The binder covered a patch of a DUF3363 domain-containing protein made of two strands, the short loop between them and parts of nearby helices. This surface presented acidic and basic side chains alongside exposed backbone. The binder was a 71-residue miniprotein. All structures and effects on binding described here came from computation, not experiment.

Target sequence: MLKKLERQEVSKVADKLSEKLGKQYIPTATGDSINGTYTKPIELASGRYAIIEQSKEFNLVPWRSVLERSRNQLVTGKVGGSGISWQIGKRRGIGR

Starting binder sequence: SEEEAERLKKKFSSLSTEDQKEVIKSLMRKNPEDFIGLSEEDVDNMSRSKLENRIMEIIADFFLEIEELLQ

The center of the patch ran from target Lys40 to Arg48, turning at Ala45 and Ser46, with target Trp63, Glu68 and Arg71 nearby. The starting binder met it mainly through a loop carrying Asp34, Phe35, Gly37 and Leu38, and through its fourth helix, carrying Arg54, Glu57, Ile58 and Asp61. Each mutation was made in the current lead, the best binder at that point.

## Trial 1: Arg54

The first mutation put asparagine in place of Arg54. From the fourth helix, this arginine formed a salt bridge with target Glu43, hydrogen-bonded to the backbone of target Leu44 and Ala45, and rested against target Gly47. Engineered into the starting design, the mutation greatly loosened predicted binding. The variant could not be placed reliably on the target. Asparagine can donate hydrogen bonds, but it is neutral and was probably too short to reach the same partners.

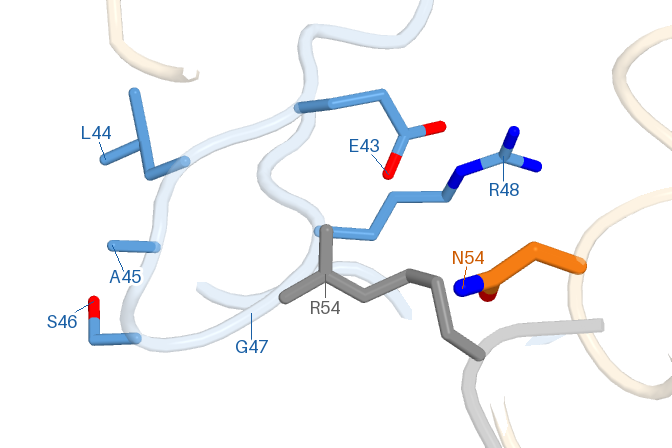
Asparagine (orange) in place of Arg54 (gray), with target residues Glu43 to Arg48 in blue. Throughout, dashed lines are the polar contacts of just the one model drawn; a bond that most other predictions lack is treated as absent in the text.

## Trial 2: Arg54

Glycine in place of Arg54 removed the side chain that linked target Glu43 and the adjoining backbone. The binder bearing it was predicted to stick far worse than the current lead. No dependable bound arrangement emerged. Besides giving up the arginine's interactions, glycine may have destabilized the helix.

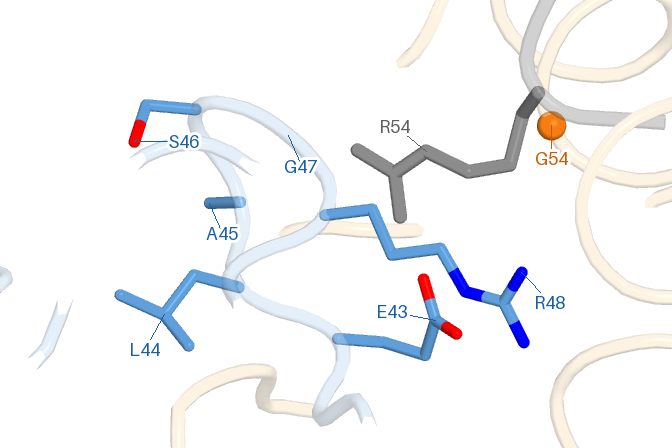
Glycine in place of Arg54, beside target residues Glu43 to Arg48.

## Trial 3: Phe35

In the binder's loop, histidine was put in place of Phe35, whose ring lay against target Glu43. For predicted binding, the mutation was harmful. Histidine still touched target Glu43, and binder Lys50 gained a hydrogen bond to the backbone of target Ala45. However, binder Gly37 lost its backbone hydrogen bond with target Glu43, and binder Leu38 and Arg54 lost contact with target Leu44 and Gly47, respectively. The smaller, more polar ring may have supported the loop less well.

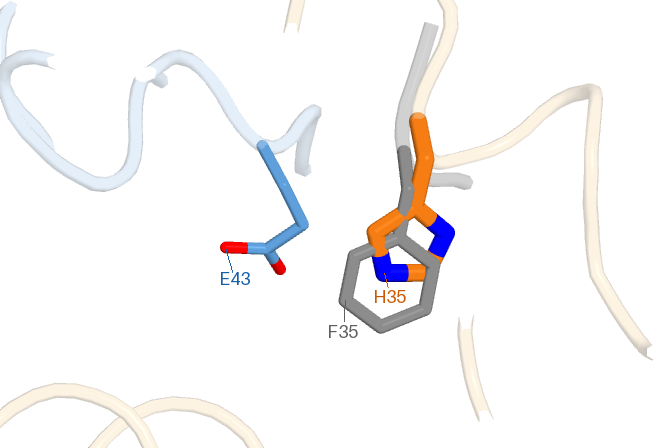
Histidine in place of Phe35, beside target Glu43.

## Trial 4: Ala60

Asparagine was introduced in place of Ala60, a fourth-helix residue with no consistent target contact. With this mutation, computed binding came out stronger than for the current lead. Asn60 lay against target Glu68 and hydrogen-bonded to it. The amide apparently reached a carboxylate that alanine could not engage, without displacing other contacts. Asn60 was carried forward.

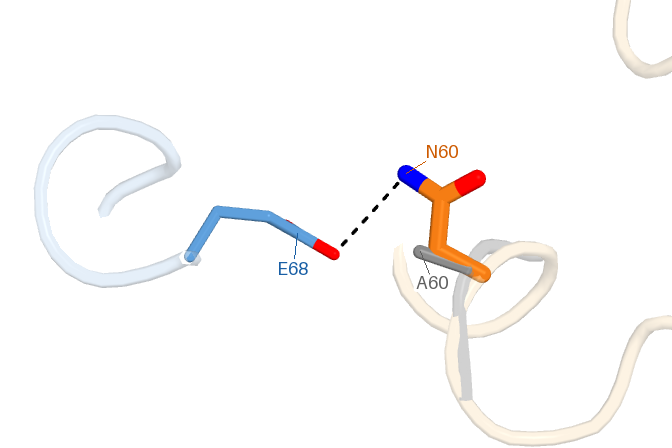
Asparagine in place of Ala60, beside target Glu68.

## Trial 5: Gly37

This trial put methionine in place of Gly37, a loop residue that made backbone-to-backbone hydrogen bonds with target Glu43 and Ala45. Built into the current lead, the mutation loosened modelled binding. Methionine reached target Lys12, Val13 and Lys16 on a helix, but both glycine hydrogen bonds disappeared. Binder Ile36 bonded to the backbone of target Glu43 instead, and binder Ile58 touched target Arg48. The added packing seemingly did not repay the shift in backbone pairing.

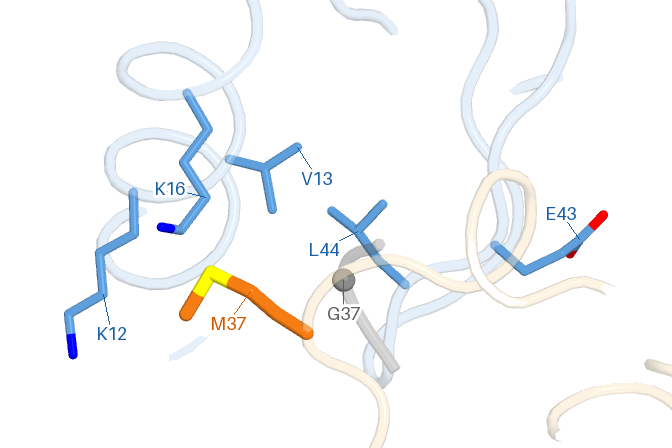
Methionine in place of Gly37, with target Lys12, Val13, Lys16, Glu43 and Leu44.

## Trial 6: Glu33

Aspartate was put in place of Glu33, a loop residue that formed a salt bridge with target Lys20 in the current lead. The resulting binder was expected to stick about as well as that lead, and the mutation was not kept. Asp33 made the same salt bridge, suggesting that either length of acidic side chain could serve.

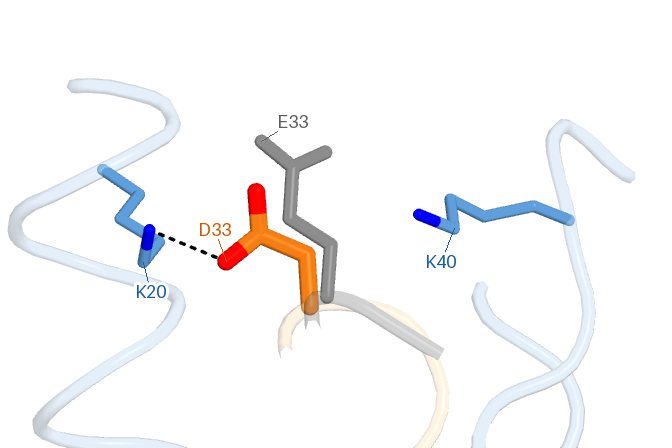
Aspartate in place of Glu33, with target Lys20 and Lys40.

## Trial 7: Glu57

On the fourth helix, tryptophan was put in place of Glu57, which lay against target Arg48 and Trp63, close to the like charge of target Glu43. The exchange was harmful to predicted binding. Tryptophan removed the charge conflict, touched target Gly47 and Arg48, and hydrogen-bonded to the latter through its own backbone, but it did not contact target Trp63. Losing that contact, or the negative charge beside the target's arginine, may have outweighed the relief.

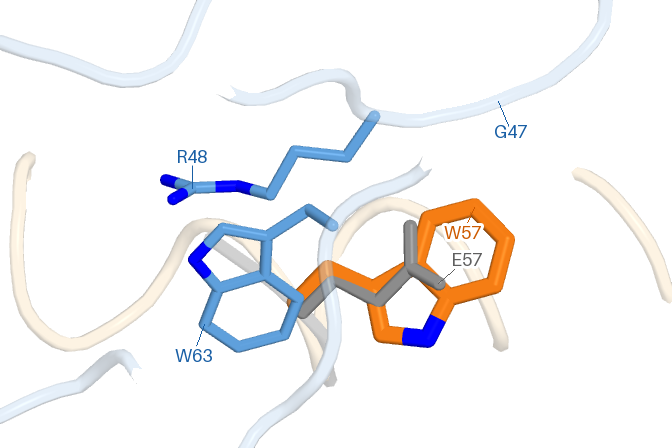
Tryptophan in place of Glu57, with target Gly47, Arg48 and Trp63.

## Trial 8: Asn60

Histidine was put in place of Asn60, which both touched target Glu68 and hydrogen-bonded to it. With histidine, modelled binding came out about equal to that of the current lead, so asparagine stayed. The ring kept the contact without the hydrogen bond. The earlier gain over alanine may therefore have depended more on reaching target Glu68 than on that particular bond.

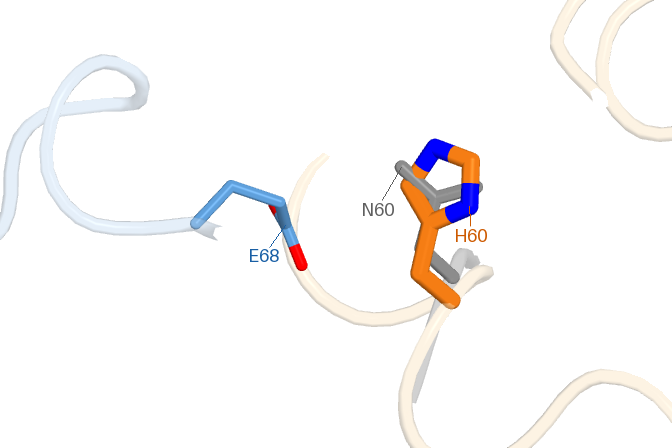
Histidine in place of Asn60, beside target Glu68.

## Trial 9: Ile58

This trial put aspartate in place of Ile58, a fourth-helix residue resting against target Glu43. Engineered into the current lead, the mutation sharply loosened predicted binding. The variant's position on the target was uncertain. A carboxylate here would probably have repelled target Glu43 while removing its nonpolar neighbor.

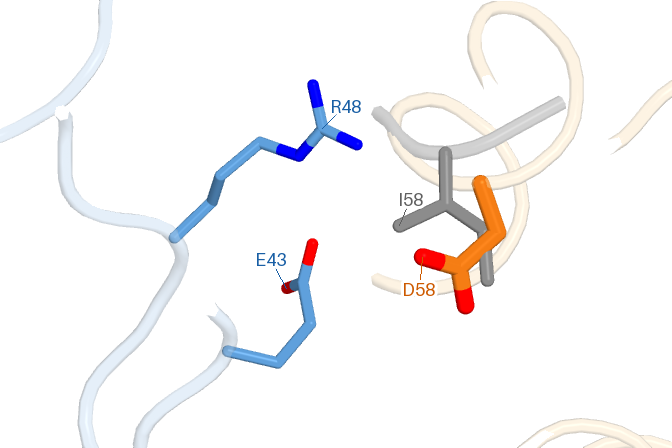
Aspartate in place of Ile58, laid onto the earlier design's pose, with target Glu43 and Arg48.

## Trial 10: Leu38

Lysine was put in place of Leu38, which extended from the binder's loop onto target Glu43, Leu44 and Ala45. The binder bearing lysine was predicted to stick much worse than the current lead. It yielded no trustworthy model of the complex. Although a positive charge might seem suited to target Glu43, this position more likely needed hydrophobic packing, and partly burying a charge is costly.

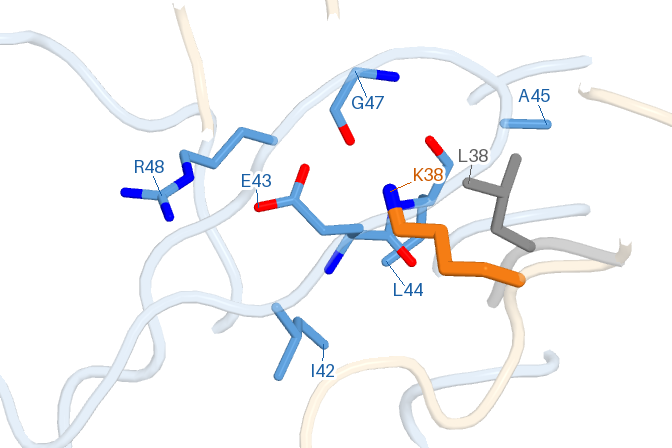
Lysine in place of Leu38, laid onto the earlier design's pose, with target Ile42 to Ala45, Gly47 and Arg48.

## Trial 11: Arg54

Asparagine in place of Arg54 was tried again, now in the binder carrying Asn60. The arginine still paired with target Glu43, bonded to the backbone of target Leu44 and Ala45, and touched target Gly47. For computed binding, the mutation was severely harmful. Again no reliable complex emerged, suggesting that the added contact at target Glu68 could not compensate for the arginine.

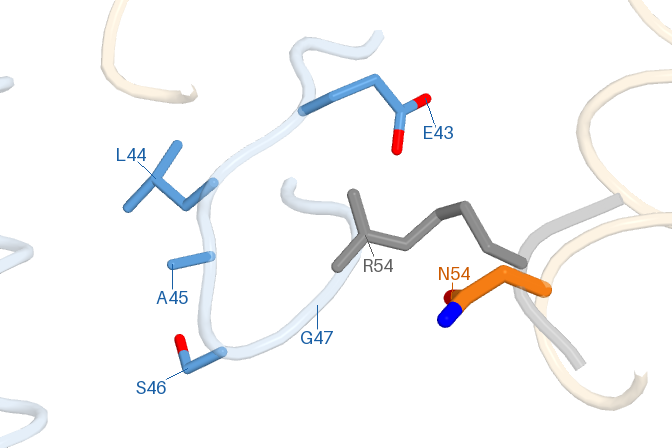
Asparagine in place of Arg54, laid onto the earlier design's pose, with target Glu43 to Gly47.

## Trial 12: Asp61

Glutamate was put in place of Asp61, a fourth-helix residue that formed a salt bridge with target Arg48 near the like charge of target Glu68. With glutamate, predicted binding came out far weaker than for the current lead. Yet Glu61 formed salt bridges with both target Arg48 and Arg71 and no longer sat close to target Glu68. These apparently favorable contacts did not explain the loss.

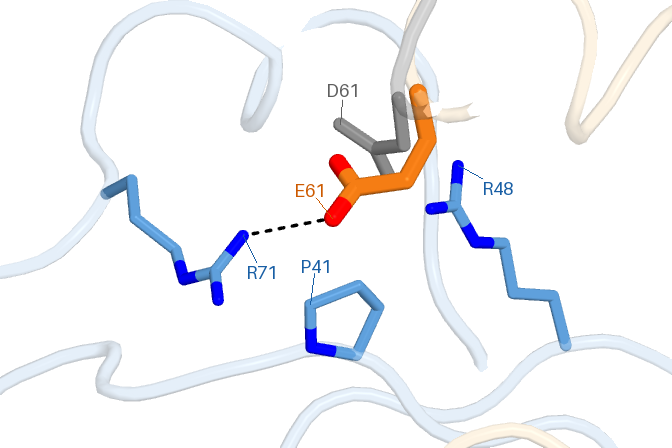
Glutamate in place of Asp61, with target Pro41, Arg48 and Arg71.

## Trial 13: Phe35

Tyrosine in place of Phe35 added a hydroxyl to the ring lying against target Glu43. Introduced into the current lead, the mutation loosened modelled binding. Tyrosine kept the ring contact, but target Glu43 lost its backbone hydrogen bond with binder Gly37 and its packing with binder Ile58. Histidine had disrupted the same hydrogen bond, so a polar group on this ring may have altered how the loop sat.

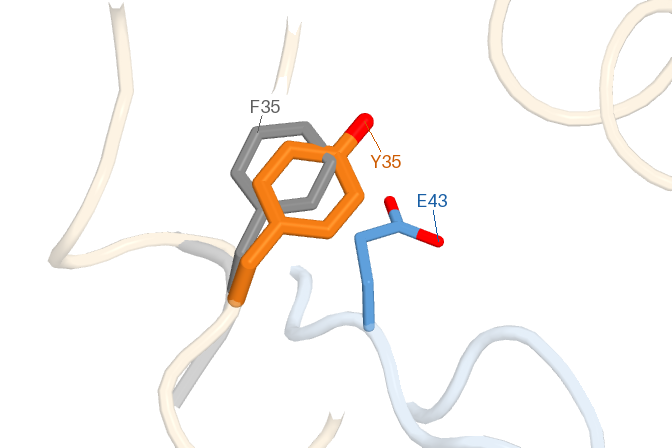
Tyrosine in place of Phe35, beside target Glu43.

## Trial 14: Ile58

Methionine was put in place of Ile58, a nonpolar neighbor of target Glu43. The binder bearing methionine was predicted to stick better than the current lead. Met58 touched the same residue, and binder Glu57 no longer lay close to that glutamate's charge. A flexible, unbranched side chain may have fitted better while preserving the hydrophobic character that aspartate lacked. Met58 was carried forward with Asn60.

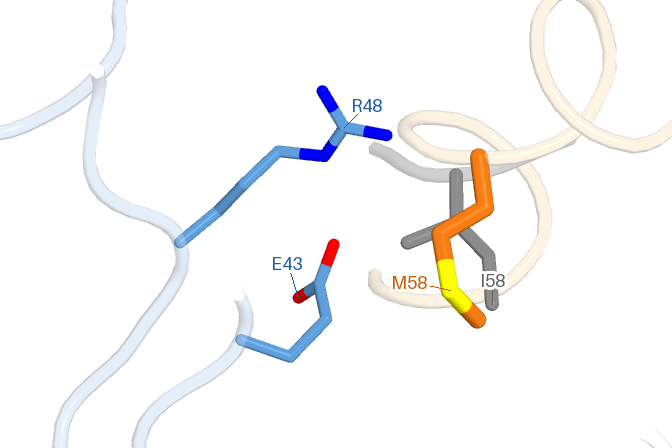
Methionine in place of Ile58, with target Glu43 and Arg48.

## Trial 15: Arg54

Threonine was put in place of Arg54, which retained its salt bridge to target Glu43 and its contacts with target Leu44, Ala45 and Gly47. For predicted binding, this was very harmful. The variant had no well-defined placement. Like asparagine and glycine, threonine presumably lacked the reach and charge to engage the target's carboxylate and backbone together.

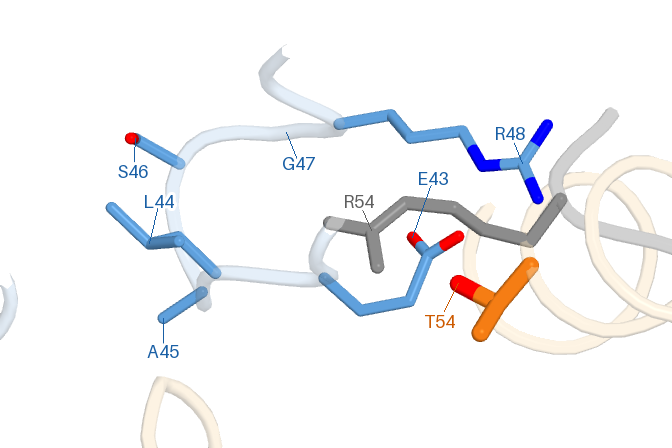
Threonine in place of Arg54, beside target residues Glu43 to Arg48.

## Trial 16: Asp34

In the loop, proline was put in place of Asp34, which formed a salt bridge with target Lys40 and a backbone-to-backbone hydrogen bond with target Glu43. With proline, computed binding came out stronger than for the current lead.

The backbone bond survived, but the salt bridge did not. Binder Ile36 and Leu38 also lost contact with target Val13 and Leu44, respectively, and binder Gly37 lost its backbone bond with target Ala45. The contacts thus did not account for the gain, although proline may have stiffened the loop in a suitable shape. Pro34 was carried forward with Met58 and Asn60.

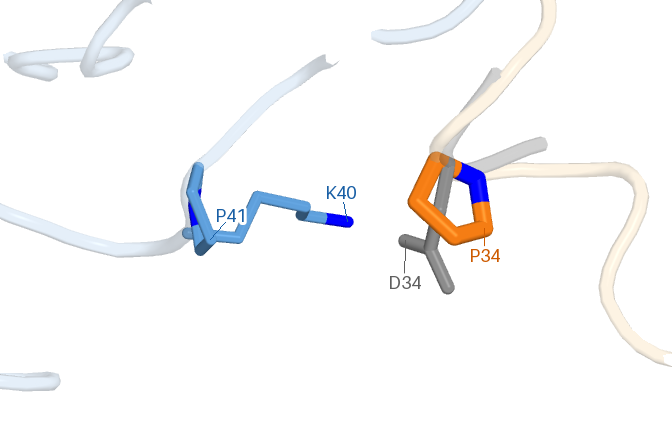
Proline in place of Asp34, with target Lys40 and Pro41.

## Trial 17: Pro34

Asparagine was put in place of Pro34, whose backbone hydrogen-bonded to that of target Glu43. Engineered into the current lead, the mutation loosened predicted binding. Asn34 kept the bond, the contacts that binder Ile36, Gly37 and Leu38 had just lost returned, and binder Asp61 no longer lay near target Glu68. That these changes did not help was consistent with proline acting through loop rigidity, which neither asparagine nor aspartate would supply.

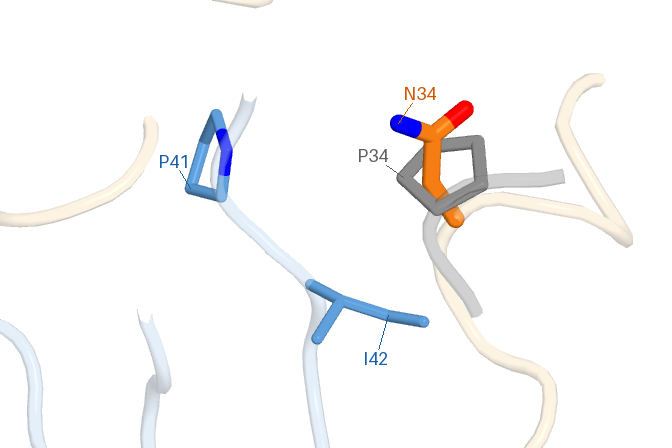
Asparagine in place of Pro34, with target Pro41 and Ile42.

## Trial 18: Leu38

Arginine was put in place of Leu38, which now rested on target Glu43 and Ala45. The binder bearing arginine was expected to stick far worse than the current lead. As with lysine, no bound position could be assigned with confidence. Both results suggested that a long, positively charged side chain could not substitute for leucine's compact hydrophobic contact.

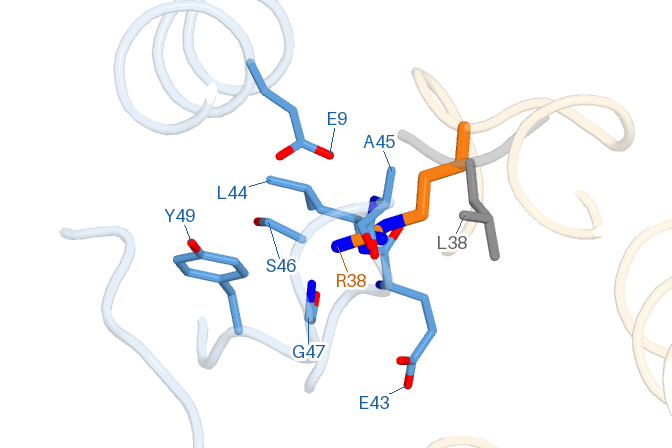
Arginine in place of Leu38, laid onto the earlier design's pose, with target Glu9, Glu43 to Gly47, and Tyr49.

## Trial 19: Glu33

Aspartate in place of Glu33 was tried again, with the glutamate now forming a salt bridge to target Lys40. For predicted binding, the mutation was essentially inconsequential, and it was not kept. Asp33 paired with target Lys20 instead, and binder Ile36 regained contact with target Val13. An acid here could apparently use either target lysine to similar effect.

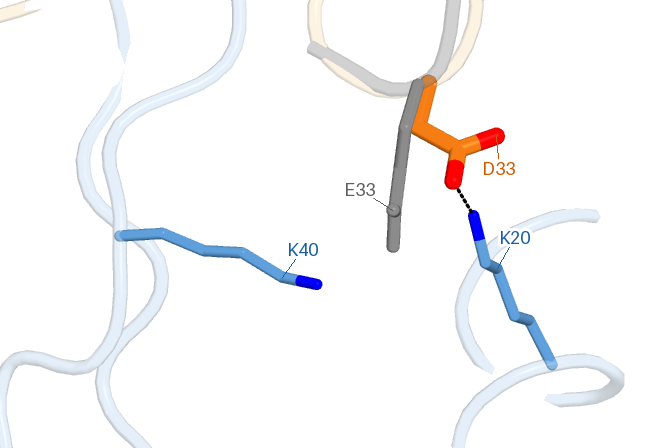
Aspartate in place of Glu33, with target Lys20 and Lys40.

## The final design

The best design was the one from trial 14 with the proline of trial 16 added. It carried proline in place of Asp34, methionine in place of Ile58 and asparagine in place of Ala60. Its predicted binding was far stronger than that of the starting design, and its interface was modelled with confidence.

Final binder sequence: SEEEAERLKKKFSSLSTEDQKEVIKSLMRKNPEPFIGLSEEDVDNMSRSKLENRIMEMINDFFLEIEELLQ

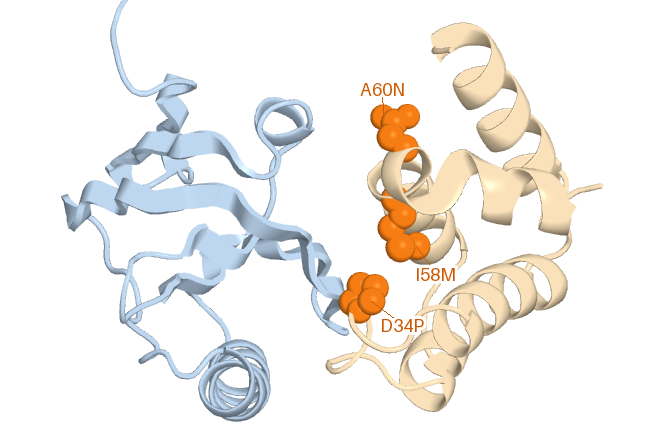
The final complex, with the target in pale blue, the binder in pale orange and the side chains that differ from the start as orange spheres.

## What the predictions favored

The predictions favored a binder that surrounded target Glu43 and engaged the backbone next to it. Binder Arg54 supplied the positive charge and hydrogen bonds, while Phe35, Leu38 and Met58 supplied nonpolar packing. Methionine was preferred to isoleucine at binder position 58, and proline to aspartate or asparagine at position 34. In the final model, binder Ile36 added hydrophobic contacts with target Leu17 and Ile42.

Around this center, the predictions favored an aspartate at binder position 61, facing target Arg48 and Arg71, and a residue at position 60 able to reach target Glu68, whether asparagine or histidine. Binder position 33 accepted either acid.

The mutations most clearly to avoid were shorter, neutral residues at binder position 54, positive charge at 38, negative charge at 58 and even the conservative step to glutamate at 61. More polar rings at 35, methionine in place of Gly37 and tryptophan in place of Glu57 carried smaller but clear predicted costs. Several of these variants gained contacts, so an added salt bridge or packing interaction was not by itself a sign of stronger predicted binding.